Target, the flavin prenyltransferase UbiX from Aquificota: MESFIVCITGASGSLYGIRTVQELSLRYKVFLVVSNGAYTVMEKELGISRDAFIKNLPENVEIYSEEQIDAPVASGSRFSSVKGVIVAPCSMGTLGAVANGISSNLIHRVVDVALKERKKVCLLVREMPYSLVHIENMRKFTLAGGIIAPASPGFYHRPESVDDIVNFVVGKLLDIFGVEHSLYRRWREDEDK

Starting design, a 63-residue minibinder: MRRRRLTAREFFRRLRRRERRRFRRLGLDPDDPKNQKKINFAALILFALNKDEYSDDDFDDLI

Backbone model:
Amino acid sequence: MESFIVCITGASGSLYGIRTVQELSLRYKVFLVVSNGAYTVMEKELGISRDAFIKNLPENVEIYSEEQIDAPVASGSRFSSVKGVIVAPCSMGTLGAVANGISSNLIHRVVDVALKERKKVCLLVREMPYSLVHIENMRKFTLAGGIIAPASPGFYHRPESVDDIVNFVVGKLLDIFGVEHSLYRRWREDEDK
Amino acid sequence: MRRRRLTAREFFRRLRRRERRRFRRLGLDPDDPKNQKKINFAALILFALNKDEYSDDDFDDLI
């Protein structure tokens, strides 16, 4: 079965990662890694406890902690069925680590394996403003073959809610991996009617 | 406002119905047992995001 690896880190925007997991789980096996910092942000932003989040995950979502460095998803030999790796949201600390070859937790390891195996890996970065260090790390990660996607919603569809904004960003993220979705209407979709 | 806000249970049920309709549009059977957790997960996330839409403090009893 084709799969995705999704990592959720402690940047603002836990909902981006959660919505990505929701949509991918409709058709794919999902291996989910959530950092300790991400649970803190998730509780602040959504009011959902770690235990409630884990308890309610779809059955085809297999969850790991960032401490499980020896998890199966940490091995390049397991990547043949992995269609992609998504870090959403990606903290600047995680970006700094993976852009510079630091592998201190499972999220860092998964990204490192994706880069060396030439698997598509995307970091949905969220920060404002950027420092020069942040920008240089994004440059390094791009040169290493990774994808930087900012959490920068477009307003072309004239969003009417937070949900519309999140769906646009997640929809663009899924487009990077060629995943079909209906999170927003495409530019030419009205012409088919 | 002249009408009371929905209780937590009423609001969660509305979100589940919304997600069930989305599953049908996607060609997924919302009555299939394997889809129940996916529907509930989506409803739970929207439920948590929209705390101002309901008035019931029985939140801890919801999944």

The target site is mostly helical. One helix presents Leu15, Ile18, Arg19, Gln22, Glu23 and Leu26. Nearby lie Ile48, a helical stretch from Ala52 to Asn56, a loop from Leu57 to Asn60, and Asp163. The binder faces this surface with two helices. Nothing here has been assayed: all structures and binding effects are model predictions.

## Variant 1

Problem: The starting design is the first running best. What do Arg22→Pro, Leu44→Lys and Leu46→Met do to it?

Solution: They are predicted to diminish binding sharply. The model cannot place this binder reliably, so its new contacts are unknown. Proline may disrupt the first helix while removing the salt bridge to target Glu23, and lysine puts a charge where leucine rested on target Asn56.

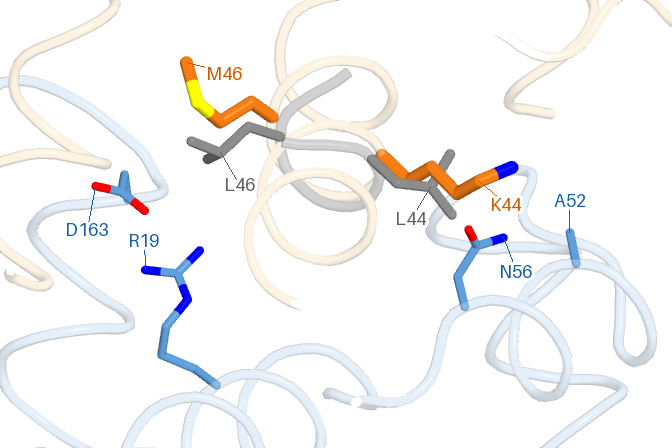
Leu44→Lys and Leu46→Met, with old side chains gray, new ones orange, and target Arg19, Ala52, Asn56 and Asp163 blue. Dashes in these pictures mark polar contacts in a single prediction; the text follows the consensus of the predictions, so the two can differ.

## Variant 2

Problem: How do Arg22→Glu, Phe23→Ile and Lys38→Tyr fare?

Solution: This set is predicted to diminish binding. The salt bridge to target Glu23 disappears, and the isoleucine only grazes target Leu26. The tyrosine lies against target Gln22 and Leu26 but gives up lysine's hydrogen bond to the target Ser25 backbone. The new packing apparently fails to repay these losses.

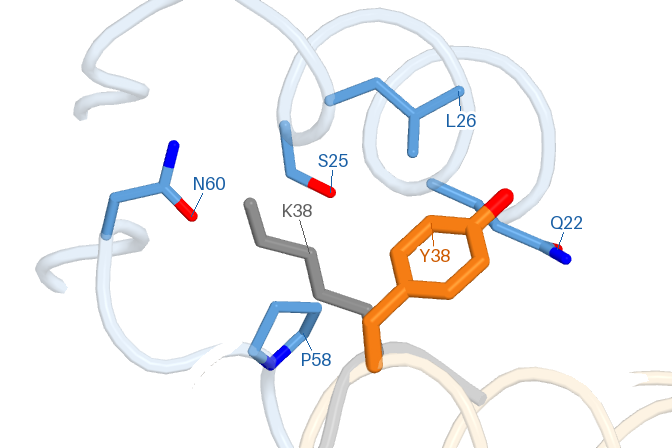
Lys38→Tyr beside target Gln22, Ser25, Leu26 and Pro58.

## Variant 3

Problem: What follows from Arg22→Asn with Lys37→Glu?

Solution: The pair is predicted to diminish binding. Asparagine loses the link to target Glu23. Binder residue 37 moves its hydrogen bond from the backbone of target Lys55 to that of Glu59, bringing two negative side chains close, where they probably repel.

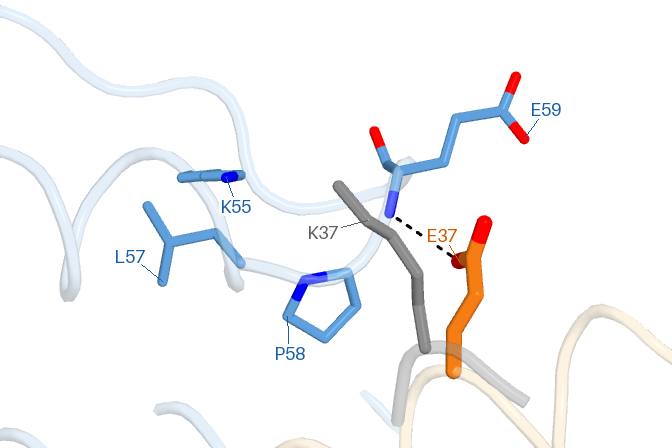
Lys37→Glu near target Lys55, Pro58 and Glu59.

## Variant 4

Problem: What is the effect of Arg18→Ala, Phe23→Ile, Phe41→Leu and Ile45→Trp?

Solution: Predicted binding stays about the same, so the running best stands. Alanine drops a salt bridge to target Asp163, while isoleucine still meets target Leu26. Binder Leu41 loses phenylalanine's reach to target Asn56, Leu57 and Pro58, but the tryptophan extends beyond target Ile18 to Arg19 and Val166. Gains and losses may cancel.

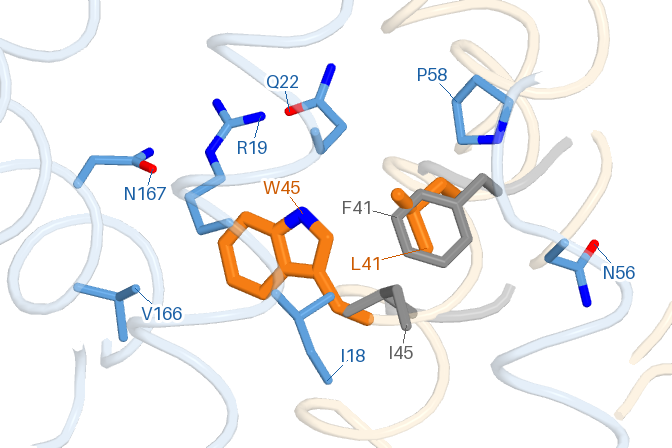
Phe41→Leu and Ile45→Trp among target Ile18, Arg19, Gln22 and Val166.

## Variant 5

Problem: What happens with Ala42→Tyr and Ile63→Phe?

Solution: They are predicted to boost binding, and both enter the running best. Where alanine only brushed target Gln22, tyrosine lies against it and hydrogen-bonds to the target's Glu23 side chain and the backbone of both residues. The binder's terminal Phe63 makes only glancing contact, so tyrosine is the likelier contributor, though neither change is tested alone.

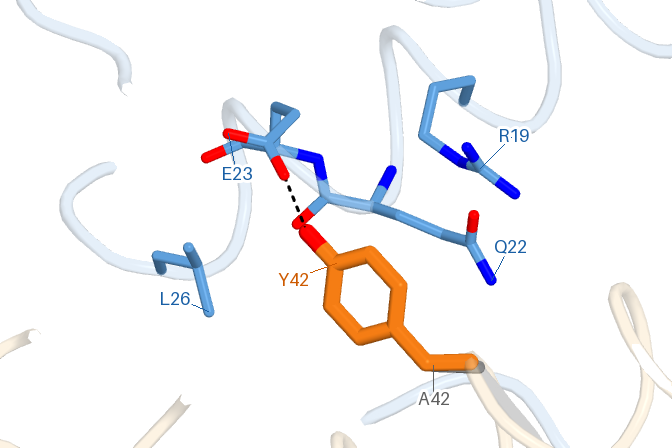
Ala42→Tyr beside target Gln22 and Glu23.

## Variant 6

Problem: How does the design respond to Arg22→Tyr and Phe41→Ala?

Solution: These changes are predicted to diminish binding greatly, and no dependable bound structure emerges. Binder Phe41 had nestled among target Gln22, Phe53, Asn56, Leu57 and Pro58. A methyl group probably leaves that space unfilled, and the arginine that paired with target Glu23 is gone too.

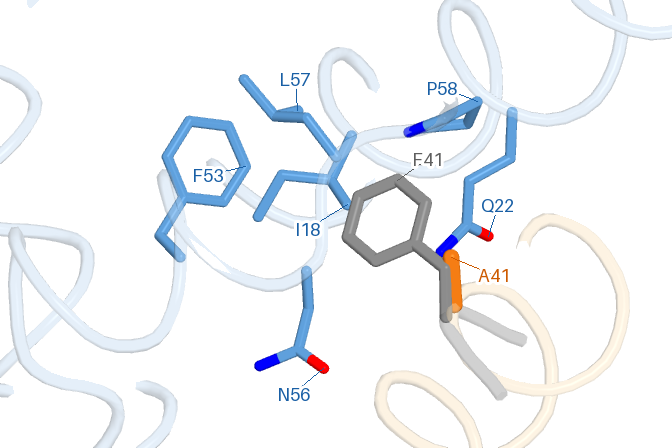
Phe41→Ala amid target Gln22, Phe53, Asn56, Leu57 and Pro58.

## Variant 7

Problem: What do Leu44→Phe, Phe59→Met and Leu62→Tyr do?

Solution: Together they are predicted to boost binding, and all three carry forward. Leucine at binder position 44 rested on target Asn56; phenylalanine also covers Ile48 and Ala52, plausibly burying more nonpolar surface. In the binder's loop, Met59 makes no lasting contact and Tyr62 only skims the target. Elsewhere, binder Lys51 gains a hydrogen bond to the target Gly47 backbone, while binder Arg22 loses its salt bridge.

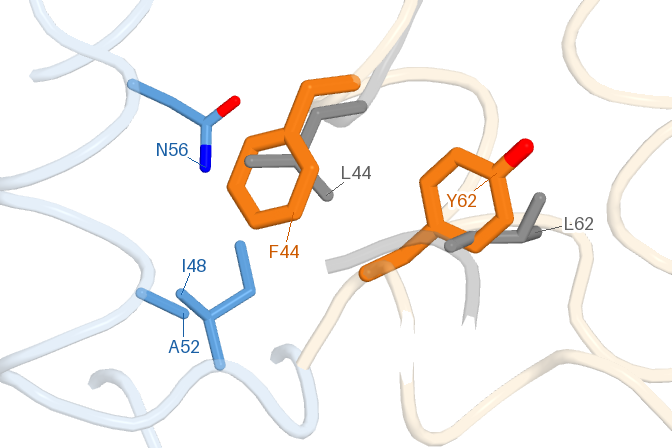
Leu44→Phe and Leu62→Tyr near target Ile48, Ala52 and Asn56.

## Variant 8

Problem: How do Arg14→Glu, Arg21→Met, Phe23→Gly and Phe41→Tyr compare with the running best?

Solution: They are predicted to diminish binding. Binder positions 14 and 21 remain off the interface. Glycine removes the packing against target Leu26 and may loosen the first helix. The binder shifts, and the tyrosine lacks phenylalanine's contact with target Phe53, perhaps because its hydroxyl suits that nonpolar spot poorly.

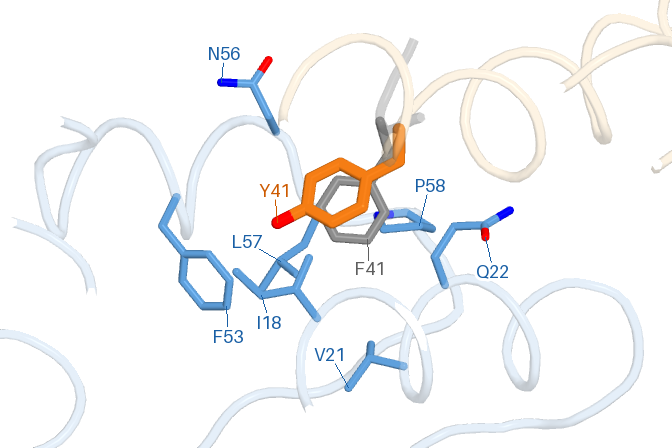
Phe41→Tyr among target Gln22, Phe53, Asn56 and Pro58.

## Variant 9

Problem: What comes of Phe11→Tyr, Glu19→Met and Arg22→Tyr?

Solution: They are predicted to leave binding roughly unchanged and are not kept. Binder Tyr11 stays off the target, and binder Met19 scarcely reaches it. Binder Tyr22 hydrogen-bonds to target Glu23 and the Ser182 backbone, but the binder moves and its Phe41 and Tyr42 lose hydrogen bonds to target Gln22, possibly an even trade.

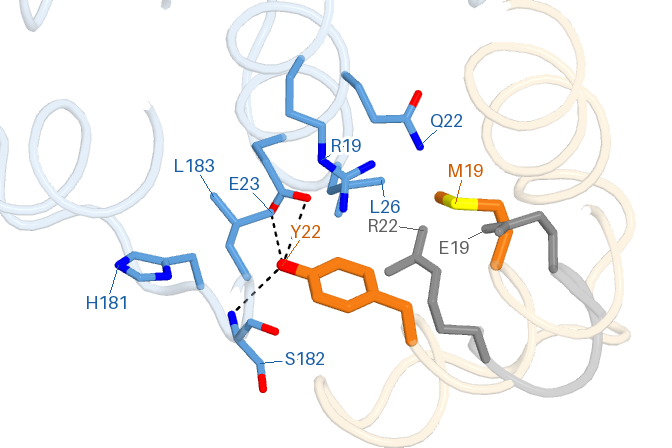
Arg22→Tyr and Glu19→Met near target Gln22, Glu23, Ser182 and Leu183.

## Variant 10

Problem: What about Arg22→Gln, Lys38→Phe and Tyr42→Phe?

Solution: This trio is predicted to diminish binding severely, leaving the binder's placement uncertain. Neither phenylalanine can make the side-chain hydrogen bonds that lysine offered to target Ser25 and tyrosine to target Gln22 and Glu23. Losing these polar groups together may explain the result.

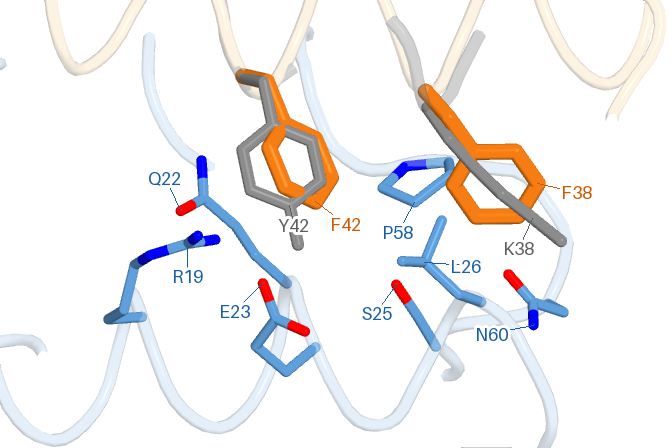
Lys38→Phe and Tyr42→Phe beside target Gln22, Glu23, Ser25 and Pro58.

## Variant 11

Problem: How do Phe44→Val and Lys51→Ala affect the design?

Solution: They are predicted to diminish binding steeply. Valine keeps target Asn56 but no longer reaches Ile48 or Ala52, and alanine loses the hydrogen bond to target Gly47. The binder shifts, suggesting that one or both original side chains hold this end in place.

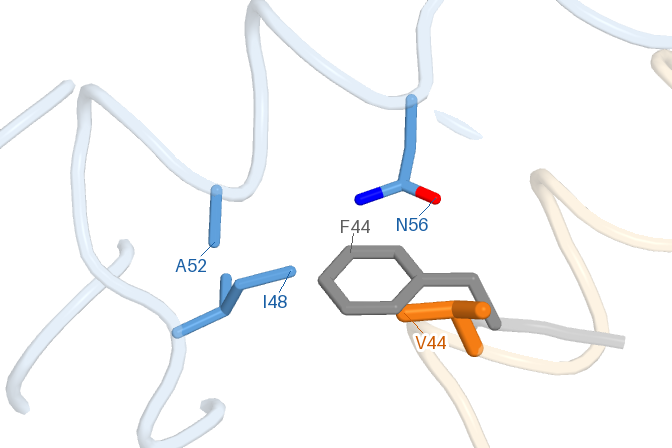
Phe44→Val opposite target Ile48, Ala52 and Asn56.

## Variant 12

Problem: What results from Arg22→Tyr with Tyr42→Ala?

Solution: The combination is predicted to diminish binding greatly. Alanine loses the hydrogen bonds to target Gln22 and Glu23. The new tyrosine bonds to target Gln22, but the binder repositions and its Phe23, Lys37 and Lys38 each lose packing, so the damage appears to spread beyond the changed residues.

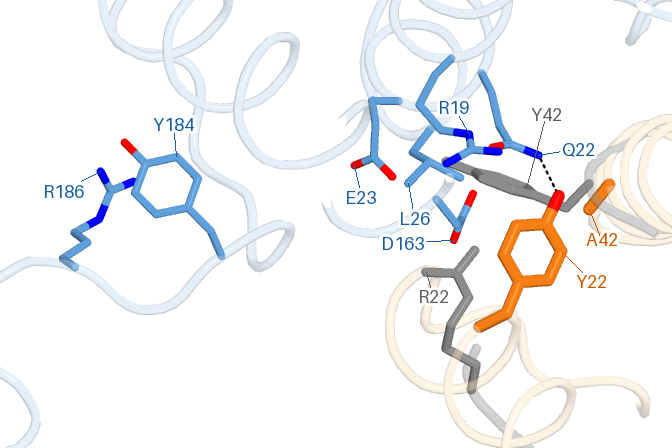
Tyr42→Ala and Arg22→Tyr near target Arg19, Gln22 and Glu23.

## Variant 13

Problem: Where do Arg14→Ile, Arg18→Met, Leu26→Gly and Lys37→Leu lead?

Solution: They are predicted to diminish binding drastically, with no trustworthy complex to inspect. Of the four original residues, only binder Lys37 had firm contact, with target Pro58, so contacts explain little. Glycine in a helix and three charges replaced by greasy side chains might destabilize the binder itself.

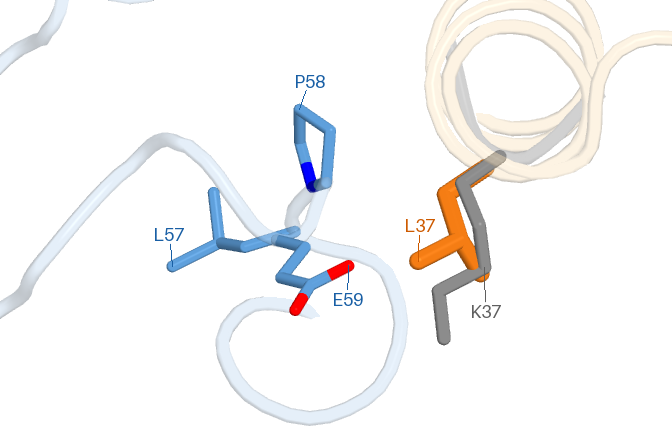
Lys37→Leu beside target Leu57, Pro58 and Glu59.

## Variant 14

Problem: How do Arg14→Ser, Leu15→Val, Leu26→Gln and Ala48→Gly fare?

Solution: The four are predicted to diminish binding sharply. Binder positions 14 and 15 stay off the interface, while the glutamine gains hydrogen bonds to target Glu23, Arg27 and Ser182. However, glycine loses alanine's packing against target Ile48 and may weaken the second helix, and the binder shifts. Extra hydrogen bonds need not improve a design.

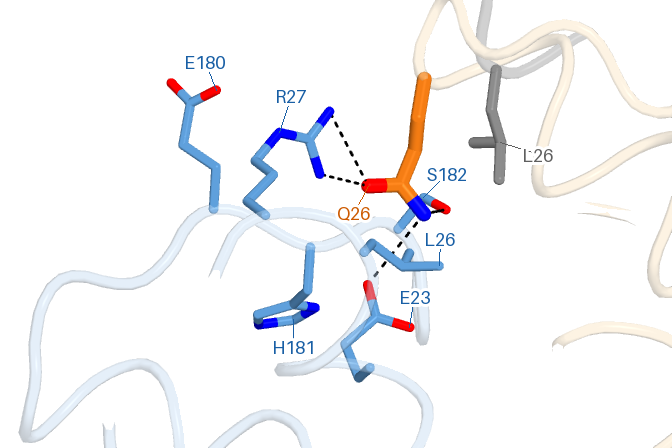
Leu26→Gln near target Glu23, Arg27 and Ser182.

## Variant 15

Problem: What do Tyr42→Ala, Lys51→Pro and Glu53→Arg do?

Solution: They are predicted to diminish binding. Alanine still rests on target Gln22 but lacks tyrosine's hydrogen bonds, and proline loses the bond to target Gly47. Binder position 53 makes no lasting contact either way. Binder Arg22 regains its salt bridge to target Glu23, apparently too little to compensate.

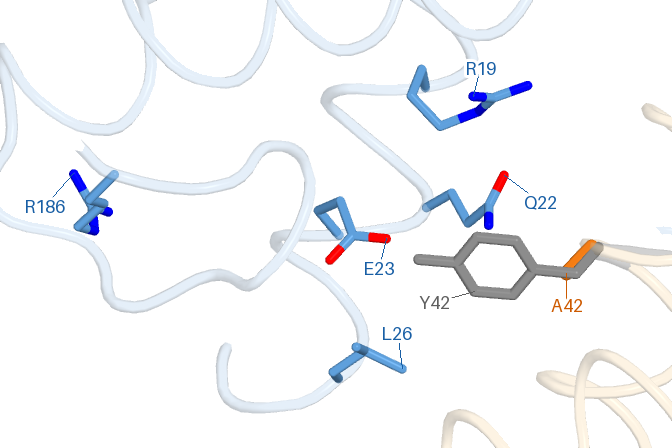
Tyr42→Ala beside target Gln22 and Glu23.

## Variant 16

Problem: What do Lys37→Arg, Tyr42→Ala, Leu46→Asp and Glu53→Lys do?

Solution: This set is predicted to boost binding and becomes the running best. Where lysine leaned on target Pro58, arginine hydrogen-bonds to the target backbone at Lys55 and Leu57 and lies against Glu59. Aspartate turns a position without steady contact into a salt bridge with target Arg19, despite the like charge of target Asp163 nearby. Binder Ala42 rests on target Gln22, binder Lys53 stays clear, and binder Arg22 pairs again with target Glu23. Since Tyr42→Ala also appears in two poorer variants, the arginine, the aspartate or both probably supply the gain.

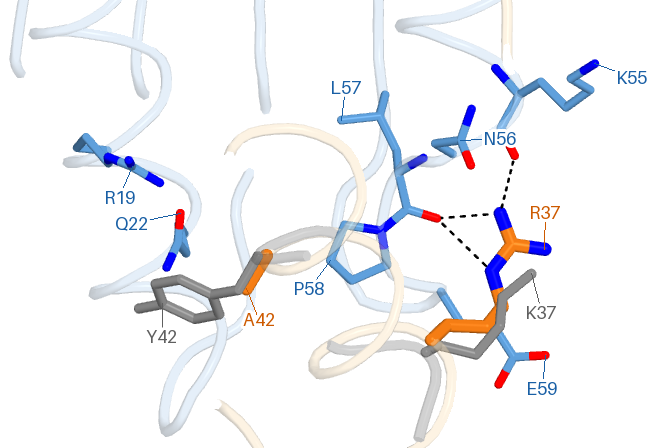
Lys37→Arg and Tyr42→Ala with target Gln22, Lys55, Leu57 and Glu59.

## The overall best

Variant 16 is the overall best, with a confidently modelled interface and far better predicted binding than the start. It carries Lys37→Arg, Leu44→Phe, Leu46→Asp, Glu53→Lys, Phe59→Met, Leu62→Tyr and Ile63→Phe, with position 42 back to alanine.

Final sequence: MRRRRLTAREFFRRLRRRERRRFRRLGLDPDDPKNQRKINFAAFIDFALNKDKYSDDDMDDYF

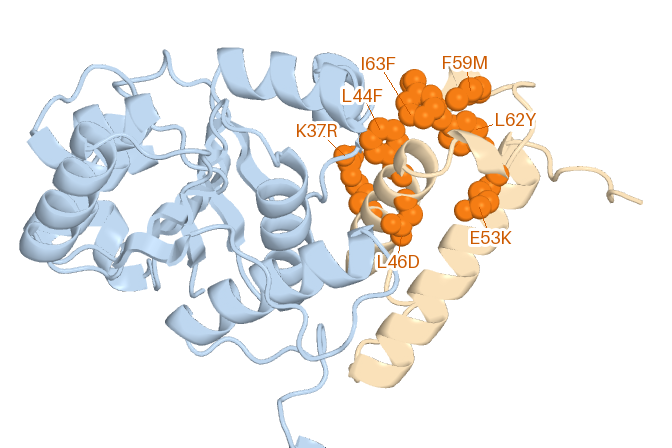
The final complex, with the target pale blue, the binder pale orange and side chains that differ from the start as orange spheres.

## What this target wants

The predictions favor a nonpolar face on the binder's second helix. Phe41 sits between target Ile18, Phe53 and Pro58, and binder Phe44 covers target Ile48, Ala52 and Asn56. Binder Ile45, Ala48 and Leu49 extend that face, while binder Phe23 meets target Leu26 from the first helix.

Around this core, they favor long, positive hydrogen-bond donors that reach the target backbone: binder Arg37, Lys38 and Lys51. The best design also pairs binder Asp46 with target Arg19 and binder Arg22 with target Glu23, though the latter bridge is not essential. Binder position 42 can take tyrosine or alanine, depending on the accompanying changes.

The predictions disfavor small side chains at binder positions 41 and 44, glutamate at 37, aromatic rings at 38, and glycine or proline within the helices. Because every variant combines changes, each of these preferences is an inference.